Side-chain replacements in a nanobody against a stress-response barrel protein

The target was the stress-response A/B barrel domain-containing protein of Leifsonia xyli subsp. xyli.

Target sequence: MTIRHVVMLKLATEDPSERAEQVARIKAGIESLPAVVPEILSFEVGINALFSGENHDVVLIGDFADAEALQRYVDAPAHREIAGYIRTVVRGRSAVDFEL

Starting nanobody, numbered sequentially along the chain: QVQLVESGGGSVQAGGSLRLSCAASGNVSSLKKMGWFRQGPGKEREGVASISLRFGVTYYTDSVKGRFTISQDNAKNTIYLQMNSLKPEDTAMYFCAGFRSIYGDPDLPEDVDYWGRGTQVTVSS

All structures and outcomes described here come from computed predictions, and no affinity was measured.

1. The D107S replacement lowered predicted affinity relative to the starting nanobody, which served as the baseline. Asp107, in the binder's CDR3, had formed a salt bridge with Arg80 on a target helix. Serine is shorter and uncharged, and the mutant could not be placed reliably on the target, suggesting that the charge pair mattered.

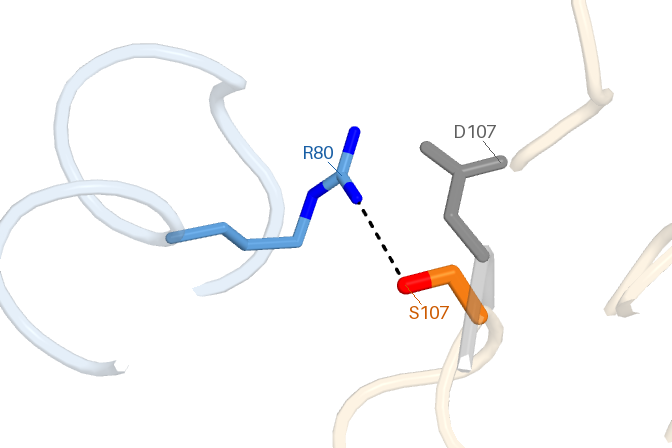
D107S near target Arg80, with the old side chain in gray, the new one in orange and the target in blue. Throughout, dashed lines are the polar contacts of just the one model drawn; the description keeps to bonds found in a majority of the models.

2. With D107N, computed binding went down. Asparagine is almost the same size as aspartate and can form hydrogen bonds, yet the mutant's binding position was uncertain. Together with the serine result, this implied that a neutral polar group could not replace the negative charge facing target Arg80.

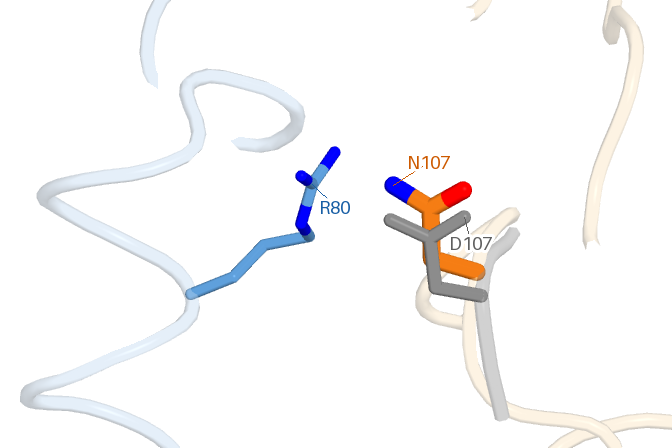
D107N and target Arg80.

3. D107E left predicted affinity about the same. Glutamate preserved the salt bridge with target Arg80 despite its extra methylene group, so charge appeared to matter more than exact length at this position. The baseline retained Asp107.

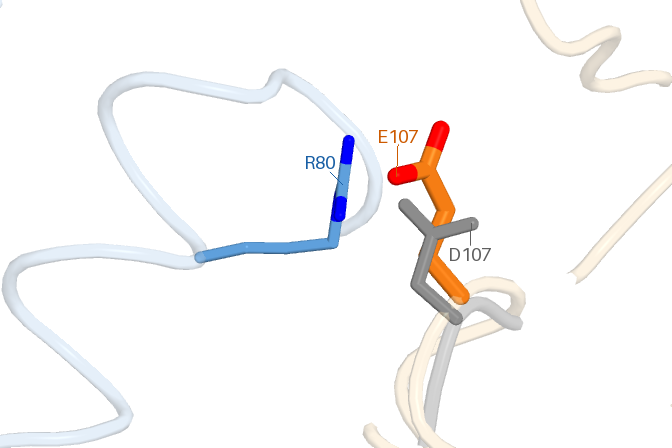
D107E and target Arg80.

4. The Y103F mutant showed a predicted loss. Tyr103, in CDR3, had rested against the target's helical Val74 and strand residue Arg93, and was also hydrogen-bonded to the arginine. Phenylalanine keeps the ring but lacks the hydroxyl. No dependable complex emerged, which pointed to a role for that polar group.

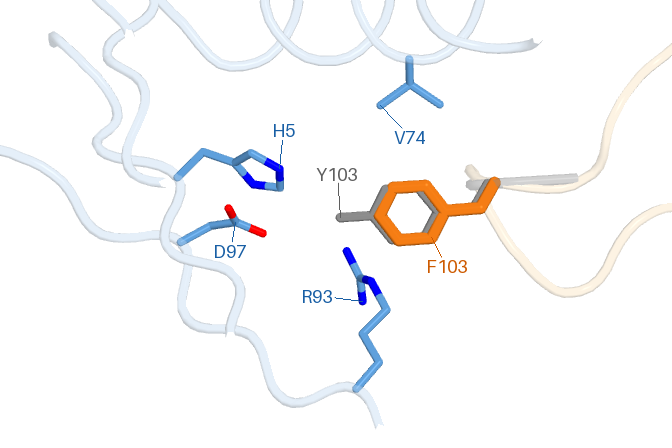
Y103F with target His5, Val74, Arg93 and Asp97.

5. Computed binding fell with F55D. The ring of Phe55, in CDR2, had covered target Ala67 and Glu68. Aspartate offers little nonpolar surface and would bring a negative charge close to the glutamate. Either effect could explain why the mutant had no well-defined binding mode.

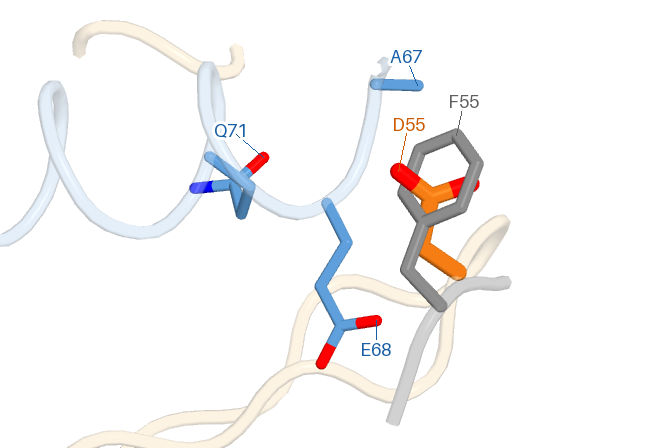
F55D with target Ala67, Glu68 and Gln71.

6. D105E gave a lower predicted affinity. Asp105, in CDR3, had lain against target Arg80 and formed a salt bridge with it. Although glutamate kept the charge, the modelled complex became unreliable. Unlike position 107, this site seemed to have little room for a longer acid.

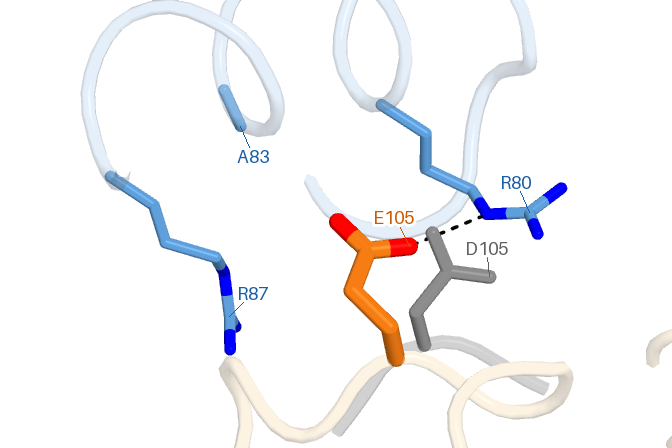
D105E with target Arg80, Ala83 and Arg87.

7. Y59I produced a predicted gain and became the baseline. Tyr59, in CDR2, had touched target Arg80 and hydrogen-bonded to it, whereas Ile59 sat against target Asp75. Nearby, binder Phe55 gained contact with target Gln71, and binder Val57 lost contact with target Glu68. The compact, branched side chain may have let CDR2 settle more favorably on the helix, outweighing the lost hydrogen bond.

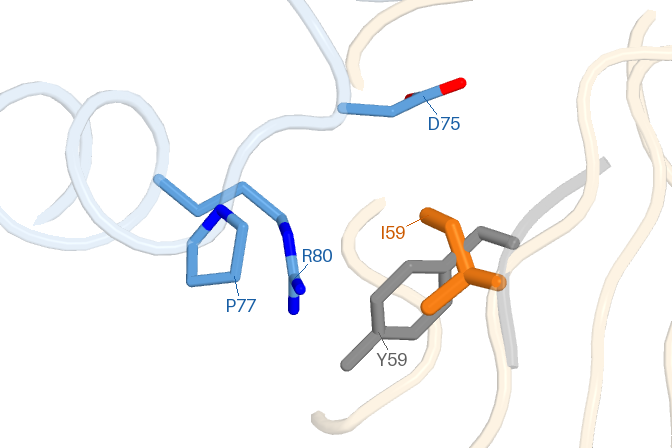
Y59I with target Asp75, Pro77 and Arg80.

8. Adding V57I raised computed binding, and Y59I/V57I became the baseline. Like valine, the isoleucine at this CDR2 position lay against target Gln71 and Arg72, while binder Ser52 ceased to pack against Gln71. No new partner accounted for the gain, but the extra carbon may have fitted more snugly along the nonpolar stems of these long target side chains.

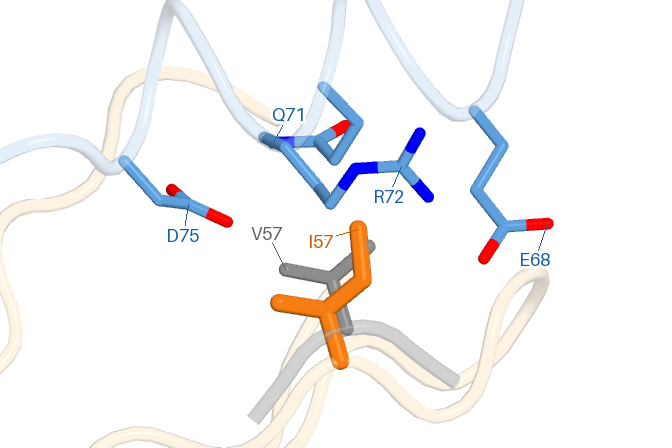
V57I with target Glu68, Gln71, Arg72 and Asp75.

9. Predicted affinity was lower for F55Y. Tyrosine met the same target residues as phenylalanine, namely Ala67, Glu68 and Gln71, so the contacts did not explain the loss. The added hydroxyl may have been partly shielded from water without finding a partner. Phe55 stayed in the baseline.

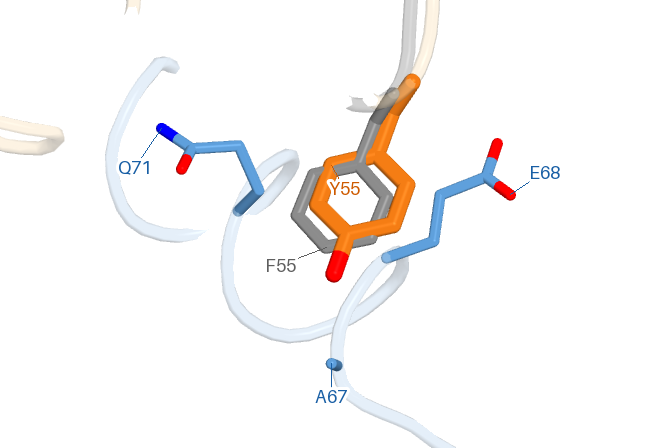
F55Y with target Ala67, Glu68 and Gln71.

10. S52Y caused a large predicted loss. In the baseline, Ser52 of CDR2 only grazed target Gln71, and with tyrosine there the nanobody found no convincing position on the target. The bulky ring probably crowded the interface, a reminder that a residue making little contact need not have free space around it.

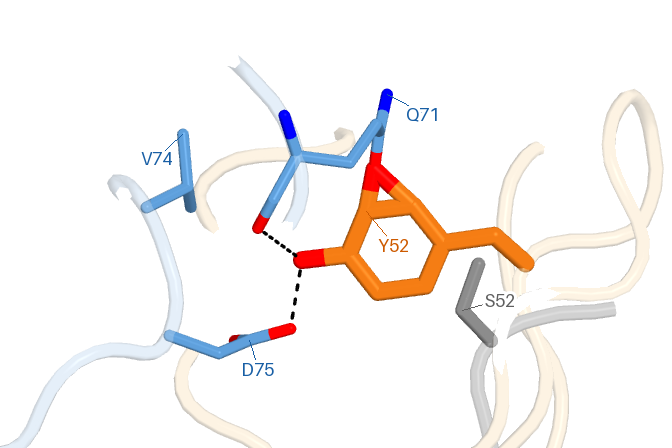
S52Y with target Gln71, Val74 and Asp75.

11. Computed binding dropped sharply with I102L. Leucine preserved the backbone hydrogen bond from this CDR3 position to target Gln71 and even added packing against that residue. However, the neighboring binder residue Tyr103 lost both its hydrogen bond and its packing with target Arg93. Moving the side-chain branch away from the backbone may have altered the loop enough to disturb the tyrosine.

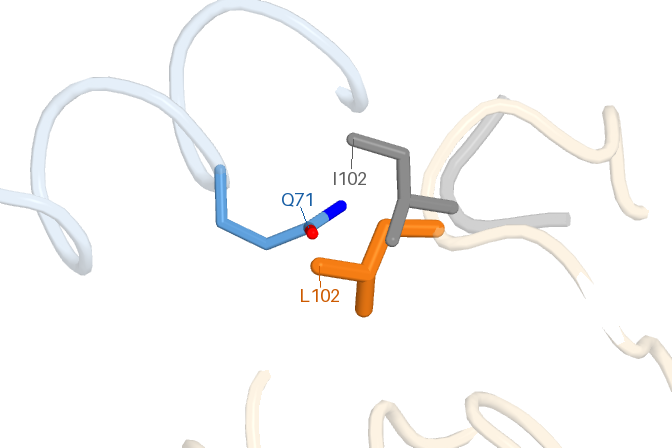
I102L and target Gln71.

12. For Y103E, predicted affinity was far lower. Glutamate still touched target Val74 and formed a salt bridge with target Arg93, but the tyrosine's packing against that arginine was gone. A complementary charge apparently could not make up for the broad surface of a hydroxyl-bearing ring.

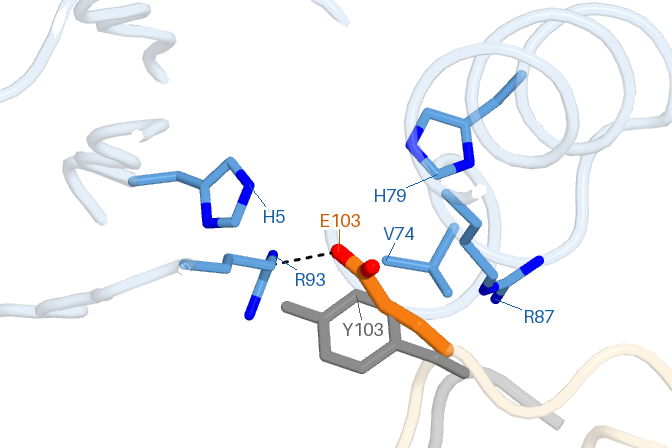
Y103E with target His5, Val74, His79, Arg87 and Arg93.

13. The F55M mutant suffered a large predicted loss. The phenyl ring had spanned target Ala67, Glu68 and Gln71, and flexible methionine left the arrangement of the complex in doubt. Taken with the aspartate and tyrosine mutants, this suggested a preference for a flat, rigid, wholly nonpolar side chain.

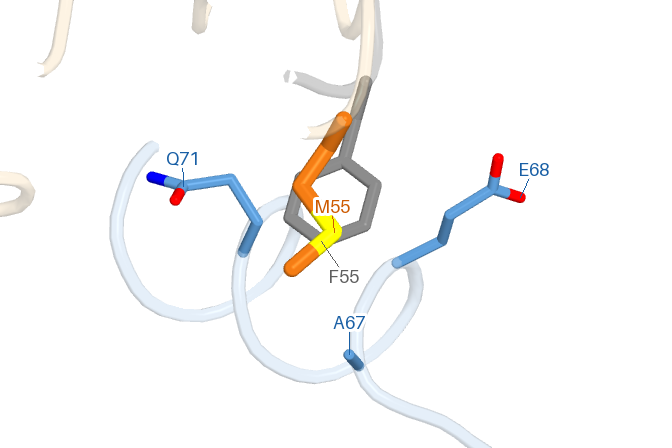
F55M with target Ala67, Glu68 and Gln71.

14. L108G made little difference to computed binding. Leu108, in CDR3, had only brushed target Arg87, and glycine made no lasting contact. Binder Asp111 lost its salt bridge with Arg87, while binder Ile59 gained contact with target Arg80. These shifts may have offset one another, and the leucine itself seemed to contribute little. The baseline was unchanged.

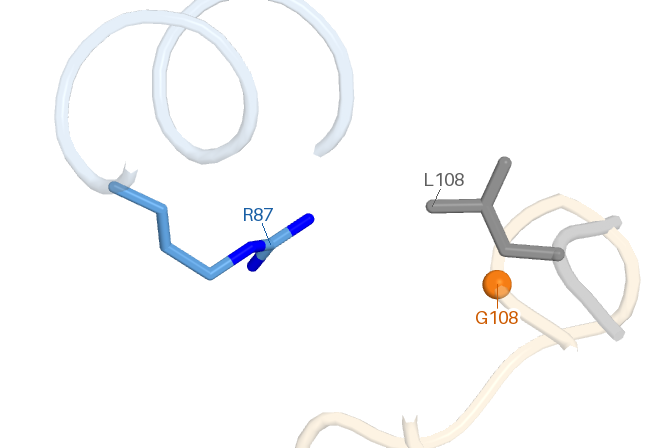
L108G and target Arg87.

15. Y103I brought a steep fall in predicted affinity. Isoleucine has neither the ring nor the hydroxyl with which tyrosine had engaged target Val74 and Arg93, and the mutant yielded no trustworthy complex. As with phenylalanine and glutamate, the likely reason was that this site needed aromatic packing and hydrogen bonding together.

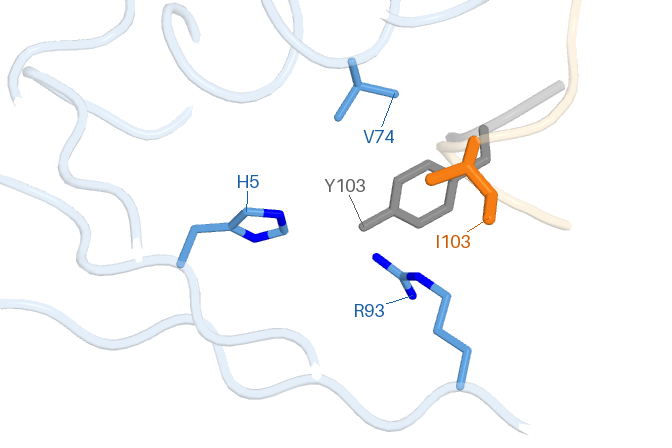
Y103I with target His5, Val74 and Arg93.

16. Predicted affinity was essentially unchanged by E110S, which was not carried forward. Neither glutamate nor serine at this CDR3 position made persistent contact with the target. The contrast with Asp107 suggested that a negative charge in this loop helped when it had a specific partner.

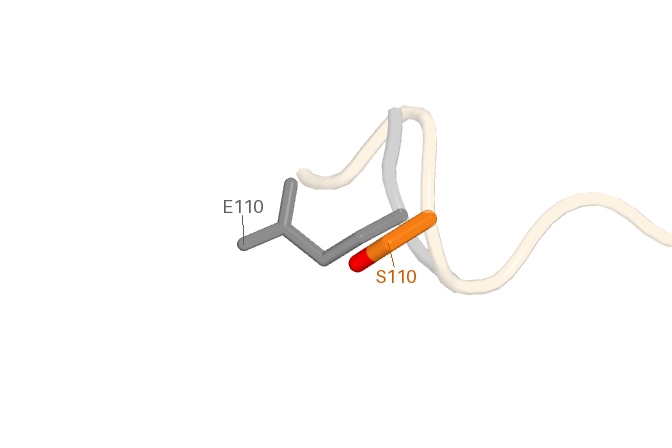
E110S, with no target residue close enough to be drawn.

17. L108Y gave a large predicted gain and became the baseline. Where leucine had made only glancing contact, tyrosine lay against target Arg87. In CDR2, binder Ile57 also gained contact with target Asp75, and Ile59 with target Arg80. An aromatic ring suits the flat, positively charged end of arginine and may have steadied the whole interface. This would also explain why removing the leucine cost little, since it had hardly used that surface.

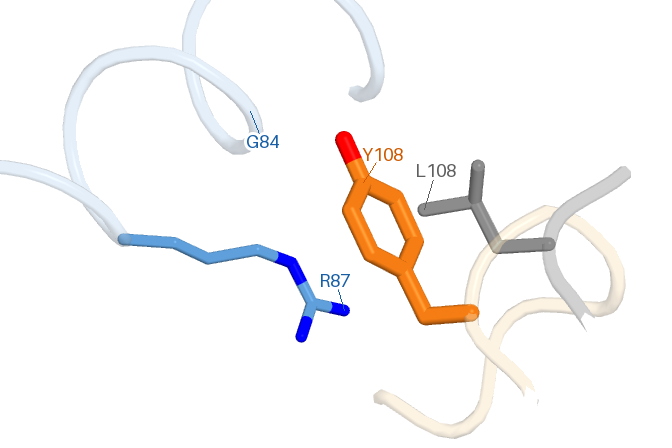
L108Y with target Gly84 and Arg87.

The best design overall was Y59I/V57I/L108Y, which had a confidently modelled interface and a far higher predicted affinity than the starting nanobody.

Final sequence: QVQLVESGGGSVQAGGSLRLSCAASGNVSSLKKMGWFRQGPGKEREGVASISLRFGITIYTDSVKGRFTISQDNAKNTIYLQMNSLKPEDTAMYFCAGFRSIYGDPDYPEDVDYWGRGTQVTVSS

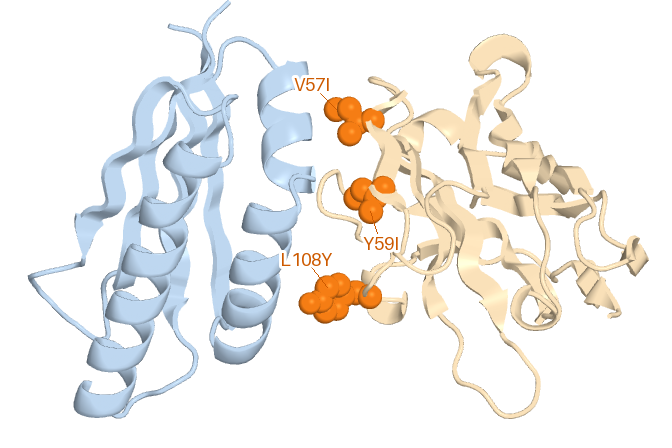
The final complex, with the target in pale blue, the binder in pale orange and the side chains that differ from the start as orange spheres.

Against this target, the predictions favored a binder that covered the helical surface from Ala67 to Asp75 with nonpolar CDR2 side chains: phenylalanine at 55 and isoleucine at 57 and 59. They also favored suitable CDR3 partners for the target's arginines. Arg80 was best served by aspartate at 105 and either acid at 107, Arg87 by tyrosine at 108, and Arg93, along with Val74, by tyrosine at 103. Isoleucine was preferred at 102, where the backbone hydrogen-bonded to target Gln71. Binder Lys33 and Asp111 formed salt bridges with target Asp75 and Arg87, respectively, although neither was itself replaced.

The predictions argued against a bulky ring at binder position 52, a longer acid at 105, a neutral residue at 107, leucine at 102, and every alternative tried for Phe55 and Tyr103. A new salt bridge or an extra contact was no guarantee of a predicted gain when it came at the expense of the tyrosine's hold on target Arg93.